# Fitting a nanobody to Halogranum thioredoxin

A tryptophan sits in a loop just ahead of the active-site cysteines of Halogranum thioredoxin, our target. The binder is a nanobody that meets this patch with its CDR2 and CDR3 loops. All structures and outcomes here are computed, and none has been checked by experiment.

Target sequence: MTVRLKDFYADWCGPCKTQDPILEELEADYPDVSFEKVDVDDEQEIANQYQVRSLPTLIVENDDGVVDRFVGVTQREDIESALKQAGA

Starting nanobody: QVQLQESGGGLVQAGGSLRLSCAASGRTDSLNTMGWFRQAPGKEREFVAAVILKAGRTYYADSVKGRFTISRDNAKNTVFLQMNSLKPEDTAVYYCAGSDEILIELEPEDYDYWGKGTQVTVSS

Co-folded model of the target and the binder:
């Protein structure tokens, strides 16, 4: 089961920068999870595909589809729970 | 709760200018996006312009680019819409809108707070 986390962000988004260190810590602890950054200014089609309307938005998915999504700065505990639910 | 109050509407001749203001009050600390929508009789409410308050990033509908400018007063929770080169088709009720989220979609349903509207009438 391939687990992915998509981090939808923009360079002008202050709260997105607050989210970054939390995700960096998780990436170090979950090396088998693919952490993908999606710049909404460059990748509008992907943002539309996942119906991202605000920033930051995190989407946890696996081979079966979207497992969870979070809007706004999200703490490690909630993200980690979603990663484990997805198979990590 | 956030309250929004528009001012500055009125009657103006085509080619003229107006400046709308929207003052936000109440629990404004979490307010991240403010913008303007408009609604002409018999039409759906449509996006005009928005600003991400802390970043200063602005968005405009294609129909107003180059003619309208959205701005904010950093010392106050007030947003302005400078409308230049006005056309009869700009005639509408203009609504101030706001959201606690940093919005990247510019649809009316994404906004949580709404003013009562101010009439802009552009005569030919």
């Amino acid at each position: 089961m391939t687990v992915r986390l998509k981090d939808f962000y923009a360079d002008w988004c202050g709260p997105c920068k607050t989210q970054d260190p939390i995700l960096e810590e998780l990436e170090a602890d979950y090396p088998d999870v693919s952490f993908e950054k999606v710049d909404v200014d460059d990748e509008q089609e992907i943002a539309n595909q996942y119906q991202v309307r605000s920033l930051p938005t995190l989407i946890v998915e696996n081979d079966d589809g979207v497992v969870d999504r979070f809007v706004g700065v999200t703490q490690r505990e909630d993200i980690e729970s979603a990663l484990k639910q997805a198979g990590a | 709760q956030v309250q929004l109050q528009e001012s500055g509407g009125g009657l103006v001749q085509a080619g003229g200018s107006l400046r709308l203001s929207c003052a936000a009050s109440g629990r404004t600390d979490s307010l991240n996006t403010m913008g303007w929508f408009r609604q002409a009789p018999g039409k759906e409410r449509e996006f005009v312009a928005a600003v991400i308050l802390k970043a200063g990033r602005t968005y405009y509908a294609d129909s107003v680019k180059g003619r309208f400018t959205i701005s904010r007063d950093n010392a106050k929770n007030t947003v302005f819409l400078q409308m230049n080169s006005l056309k009869p088709e700009d005639t509408a009720v203009y609504y101030c809108a706001g959201s606690d989220e940093i919005l990247i979609e510019l649809e009316p349903e994404d906004y949580d707070y709404w003013g009562k509207g101010t009439q802009v009438t552009v005569s030919s």

Numbering runs sequentially along each chain, without an antibody scheme. Every mutation is in the nanobody, and each mutant is made from, and compared with, the best design so far.

## 1. I104W

Q: What does a tryptophan do at this CDR3 position?

A: I104W ranks far lower. The original isoleucine nestles among target W12, V40, V52, R53 and L55, and forms a backbone hydrogen bond with R53. The mutant has no reliable pose, so crowding by the larger ring is only an inference.

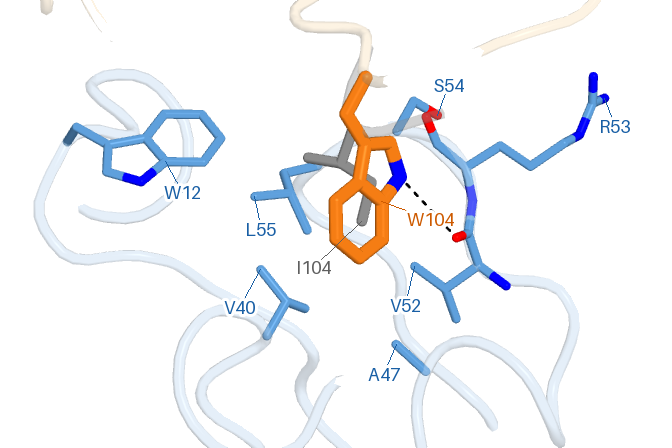
I104W beside target W12, V40, V52, R53 and L55, with the old side chain gray, the new one orange and target residues blue. Dashes in these pictures mark polar contacts in a single prediction; some don't hold up in repeat predictions, and the text doesn't count them.

## 2. L103T

Q: How does threonine fare one residue earlier?

A: Predicted affinity decreases sharply with L103T. The leucine only grazes target R53 and S54, so its contacts do not explain why the model can no longer place the nanobody with confidence.

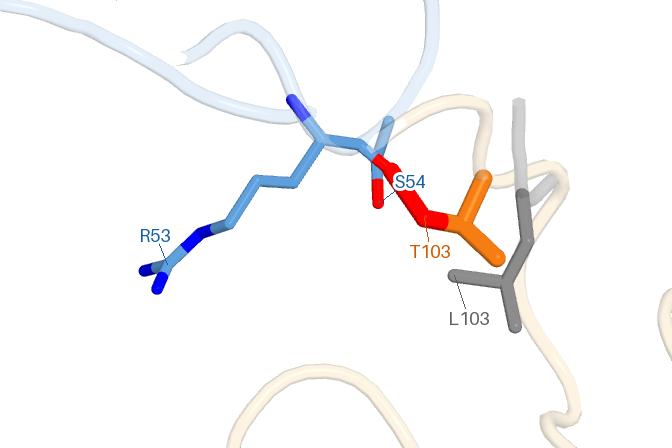
L103T near target R53 and S54.

## 3. I104L

Q: What if isoleucine gives way to its isomer?

A: I104L is a poorer predicted binder, and its pose is uncertain. Leucine is equally large and hydrophobic but branches farther from the backbone, suggesting that the pocket around target V40, V52 and L55 reads shape.

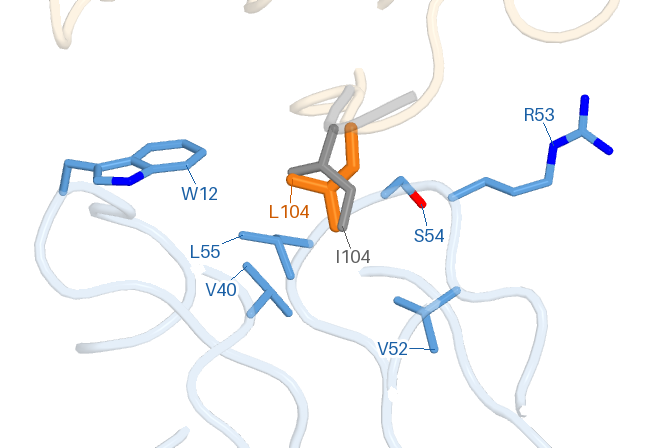
I104L with target W12, V40, V52, R53 and L55.

## 4. I52R

Q: How does arginine do at position 52 in CDR2?

A: I52R is expected to reduce affinity greatly. The isoleucine lies against target W12, and the mutant yields no dependable pose. A long, charged side chain probably suits this snug hydrophobic contact poorly.

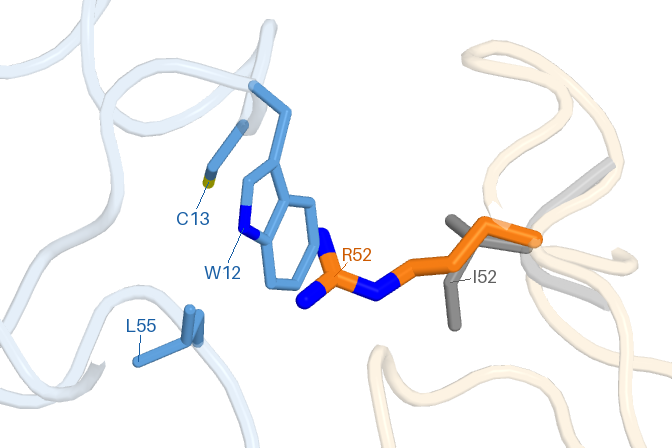
I52R, overlaid on the earlier design's pose, with target W12, C13 and L55.

## 5. I102R

Q: And arginine in CDR3?

A: I102R ranks much lower, with no trustworthy pose. The isoleucine touches target W12 and P15 while its backbone hydrogen-bonds to L55. Burying a charge among these nonpolar neighbors is likely to be costly.

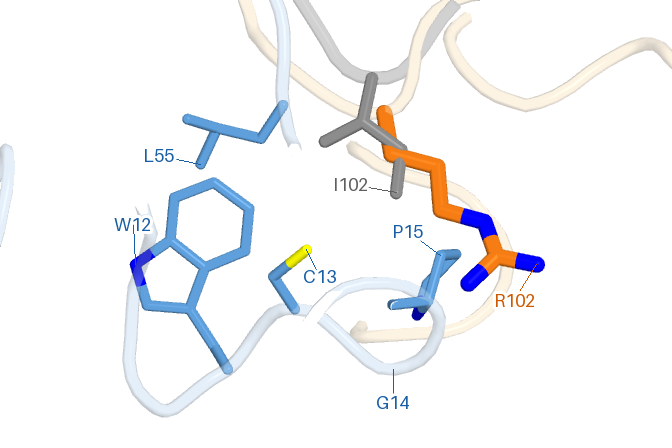
I102R, overlaid on the earlier design's pose, with target W12, C13, P15 and L55.

## 6. L103I

Q: What happens when leucine becomes isoleucine?

A: L103I is a far poorer predicted binder. The pose becomes uncertain, although the leucine hardly meets target R53 and S54. Isoleucine and threonine both branch next to the backbone, which may disturb the shape of CDR3.

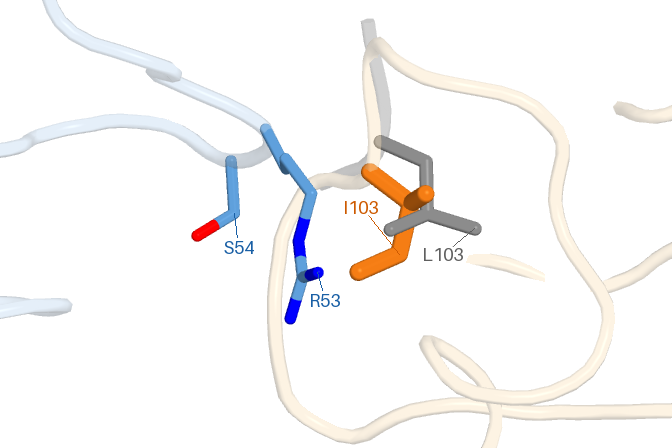
L103I near target R53 and S54.

## 7. A55K

Q: What does lysine do in place of a CDR2 alanine?

A: With A55K, predicted affinity decreases steeply. The alanine's methyl group rests on target W12, and lysine may be too long or too polar for that spot. The model gives no firm pose to check this against.

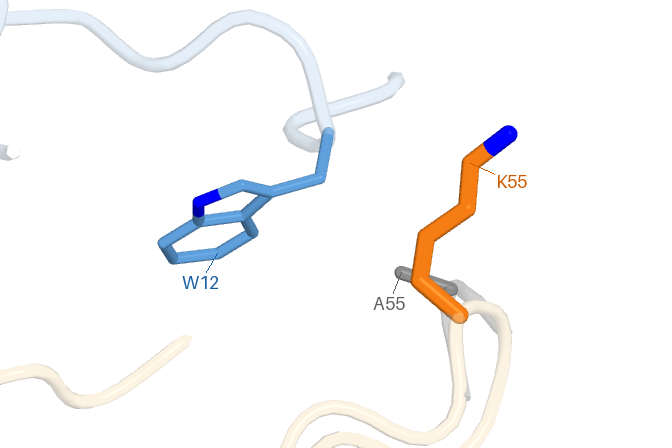
A55K beside target W12.

## 8. Y59W

Q: How does a larger aromatic ring fare in CDR2?

A: Y59W ranks higher and becomes the best design so far. The tyrosine only brushes target W12, whereas the tryptophan sits firmly against it. The broader ring probably buries more hydrophobic surface.

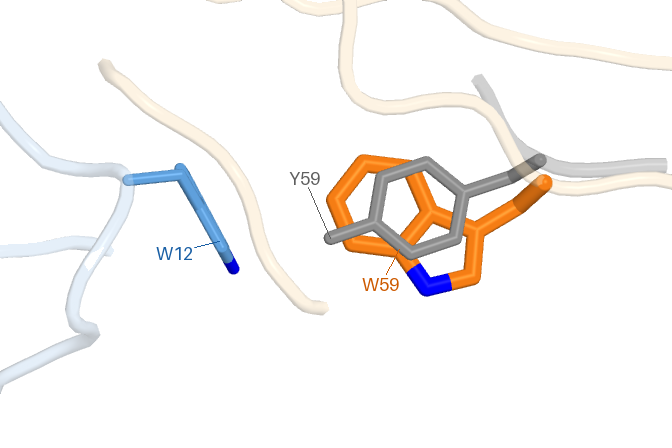
Y59W beside target W12.

## 9. I104Y

Q: What about tyrosine at position 104?

A: I104Y ranks far below the Y59W design. It keeps the backbone bond to target R53 and touches V40, R53 and now A47, but loses W12, V52 and L55. The ring seems unable to sit where isoleucine does.

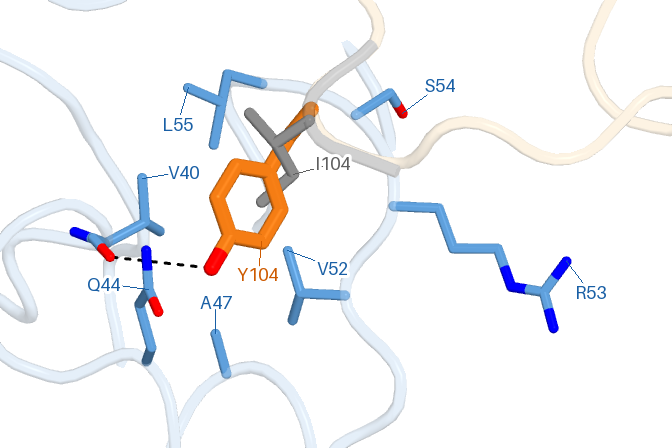
I104Y with target V40, A47, V52, R53 and L55.

## 10. I104V

Q: What does trimming one carbon from this isoleucine do?

A: I104V is expected to reduce affinity. Valine retains the backbone bond and the contacts with target W12, V52, R53 and L55, but no longer reaches V40. It appears to leave the pocket underfilled.

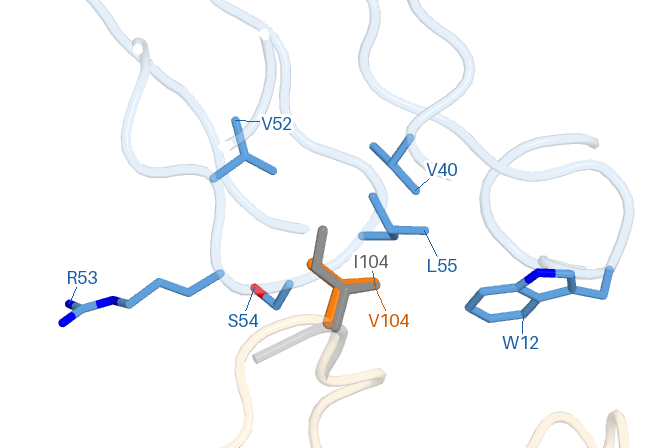
I104V with target W12, V40, V52, R53 and L55.

## 11. I104T

Q: And a polar side chain shaped like valine?

A: Predicted affinity decreases greatly for I104T. Threonine adds hydrogen bonds to the backbone of target V52 and R53 and still touches L55, but loses the packing with W12, V40, V52 and R53. The new bonds apparently cannot repay the lost hydrophobic contact.

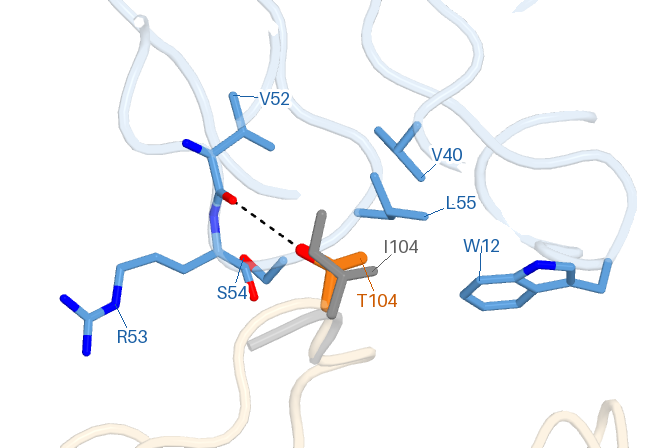
I104T with target W12, V40, V52, R53 and L55.

## 12. E105W

Q: What follows when a CDR3 glutamate becomes tryptophan?

A: E105W is a better predicted binder and joins Y59W in the best design so far. The glutamate leans on target R53 without forming a salt bridge. Tryptophan also reaches Q51 and V52, and its backbone gains a hydrogen bond to R53. Either change could be responsible.

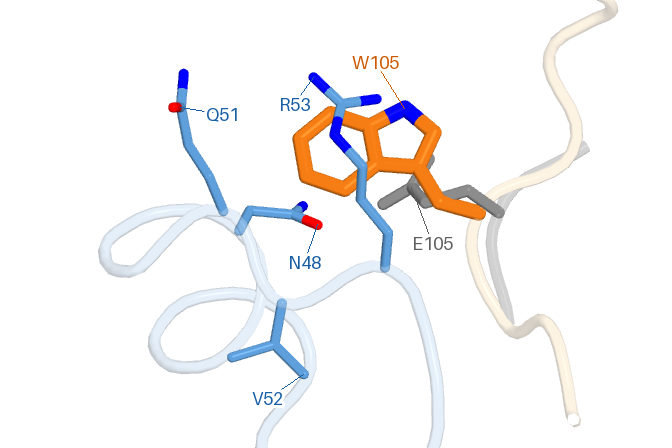
E105W with target Q51, V52 and R53.

## 13. E101D

Q: How does a shorter acid do at position 101?

A: E101D ranks lower. Glutamate touches target S54 and hydrogen-bonds to it, while aspartate only skims S54 and V71. The charge is unchanged, so reach is the likely issue.

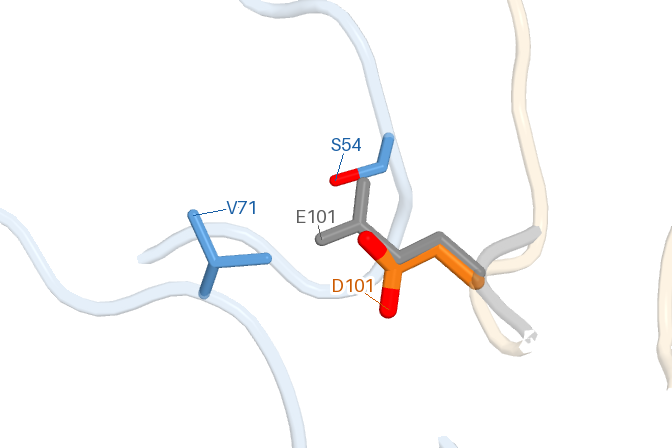
E101D near target S54 and V71.

## 14. I102Y

Q: What does an aromatic ring do at position 102?

A: I102Y leaves predicted affinity about the same and is not carried forward. Tyrosine preserves the contacts with target W12, P15 and L55, including the backbone bond, and adds C13. This position seems to have room for a ring without rewarding it.

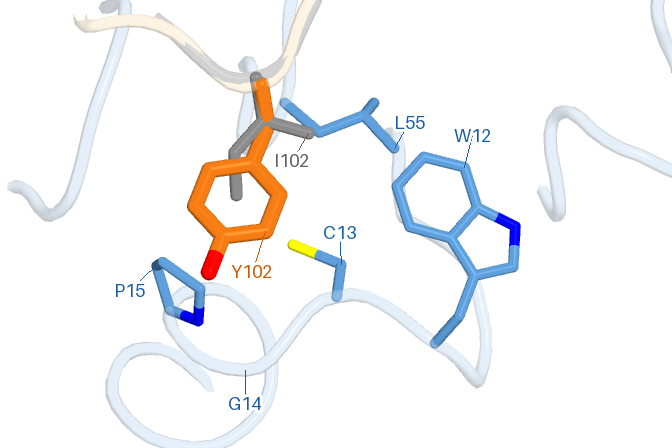
I102Y with target W12, C13, P15 and L55.

## 15. W105A

Q: What if the new CDR3 tryptophan is cut back to alanine?

A: Predicted affinity increases with W105A, so the best design so far now carries Y59W + E105A. Alanine gives up target Q51 and V52 but keeps the R53 contact and backbone bond. The ring is therefore dispensable, and the earlier gain may come from that bond or from removing glutamate. The contacts do not show why alanine outranks tryptophan.

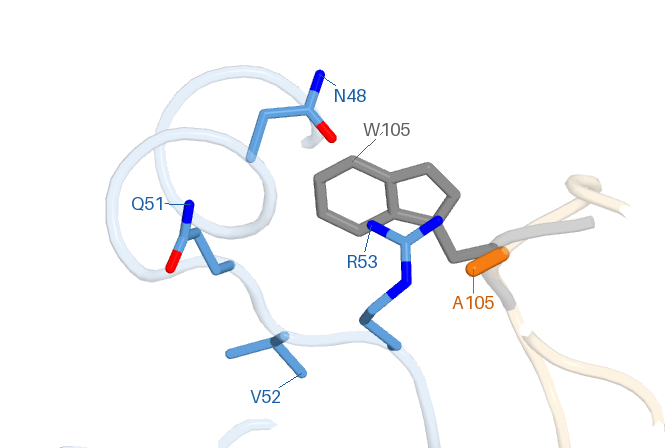
W105A with target Q51, V52 and R53.

## 16. R57Y

Q: How does tyrosine compare with arginine in CDR2?

A: R57Y is a poorer predicted binder. Both side chains lie against target W12, but only arginine forms a salt bridge with D41. Losing that charge pair is the likely cost.

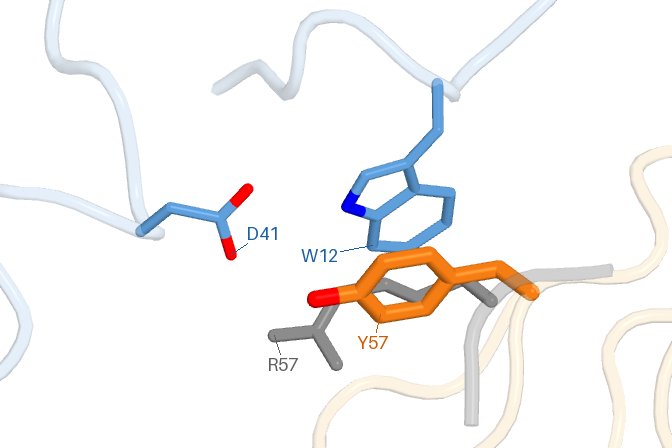
R57Y with target W12 and D41.

## 17. D110W

Q: What does tryptophan do farther along CDR3?

A: D110W is expected to reduce affinity. Tryptophan still touches target R53 but cannot make the aspartate's salt bridge. Nanobody E101 pairs with R53 instead, apparently without making up the difference.

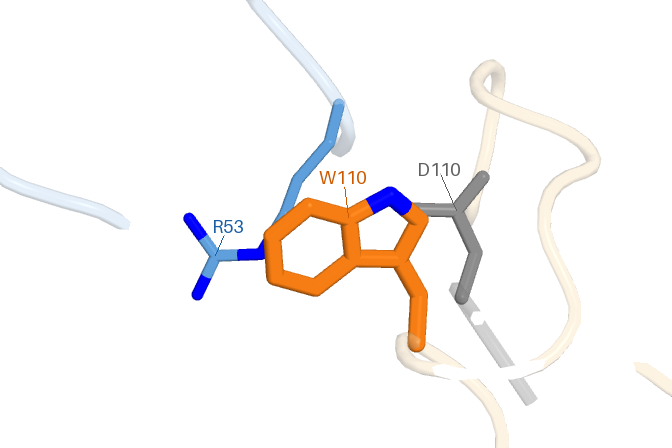
D110W beside target R53.

## 18. L103G

Q: What happens with no side chain at position 103?

A: L103G ranks far lower and has no settled pose. Glycine is unbranched, so branching cannot explain all the results here. Given how lightly it meets target R53 and S54, leucine may mainly hold CDR3 in shape.

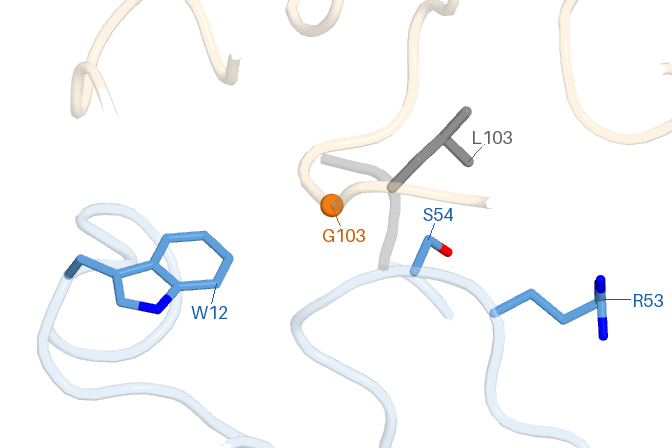
L103G, overlaid on the earlier design's pose, with target W12, R53 and S54.

## 19. A55G

Q: And glycine at position 55?

A: Predicted affinity decreases with A55G. Alanine touches target W12, whereas glycine makes no lasting contact with the target. Together with the lysine result, this suggests a spot sized for a small nonpolar group.

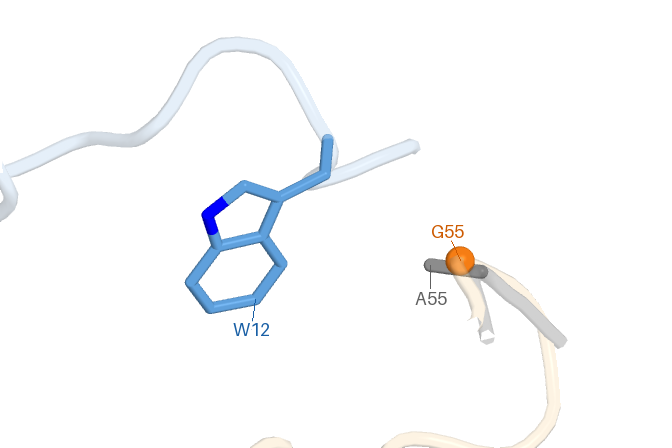
A55G beside target W12.

## The best design

The overall best is Y59W + E105A. It ranks far higher than the starting nanobody, and its interface is predicted with confidence.

Final sequence: QVQLQESGGGLVQAGGSLRLSCAASGRTDSLNTMGWFRQAPGKEREFVAAVILKAGRTWYADSVKGRFTISRDNAKNTVFLQMNSLKPEDTAVYYCAGSDEILIALEPEDYDYWGKGTQVTVSS

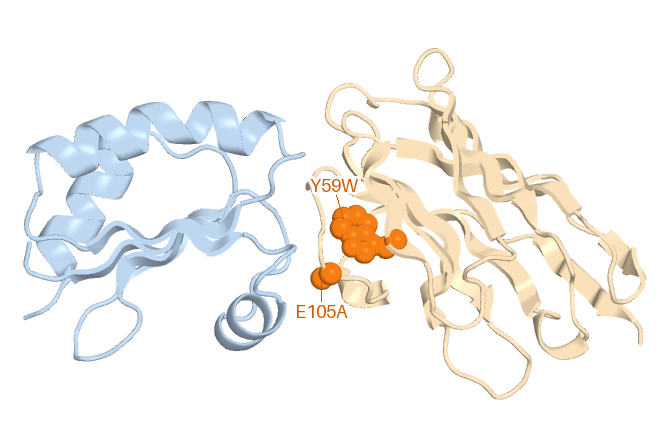
The final complex, with the target pale blue, the nanobody pale orange and the side chains changed by Y59W + E105A as orange spheres.

## What this target wants

The predictions favor surrounding target W12. Nanobody I52, A55, R57 and W59 do this from CDR2, with a hydrophobic residue at 52, a small methyl at 55 and a broad ring at 59. I102 and I104 join from CDR3. Position 102 accepts isoleucine or tyrosine, while at 104 isoleucine outranks every larger, smaller, polar or differently branched replacement tried.

They also favor backbone pairing, from nanobody 102 to target L55 and from 104 and 105 to target R53. Alanine is the best of the residues tried at 105, and L103 is worth keeping despite its slight contact.

The preferred polar partners are nanobody R57 for target D41, D110 for target R53, and the full-length E101 for target S54. The predictions argue against long, positively charged side chains at 52, 55 and 102, glycine at 55 or 103, and trading either salt bridge for an aromatic ring.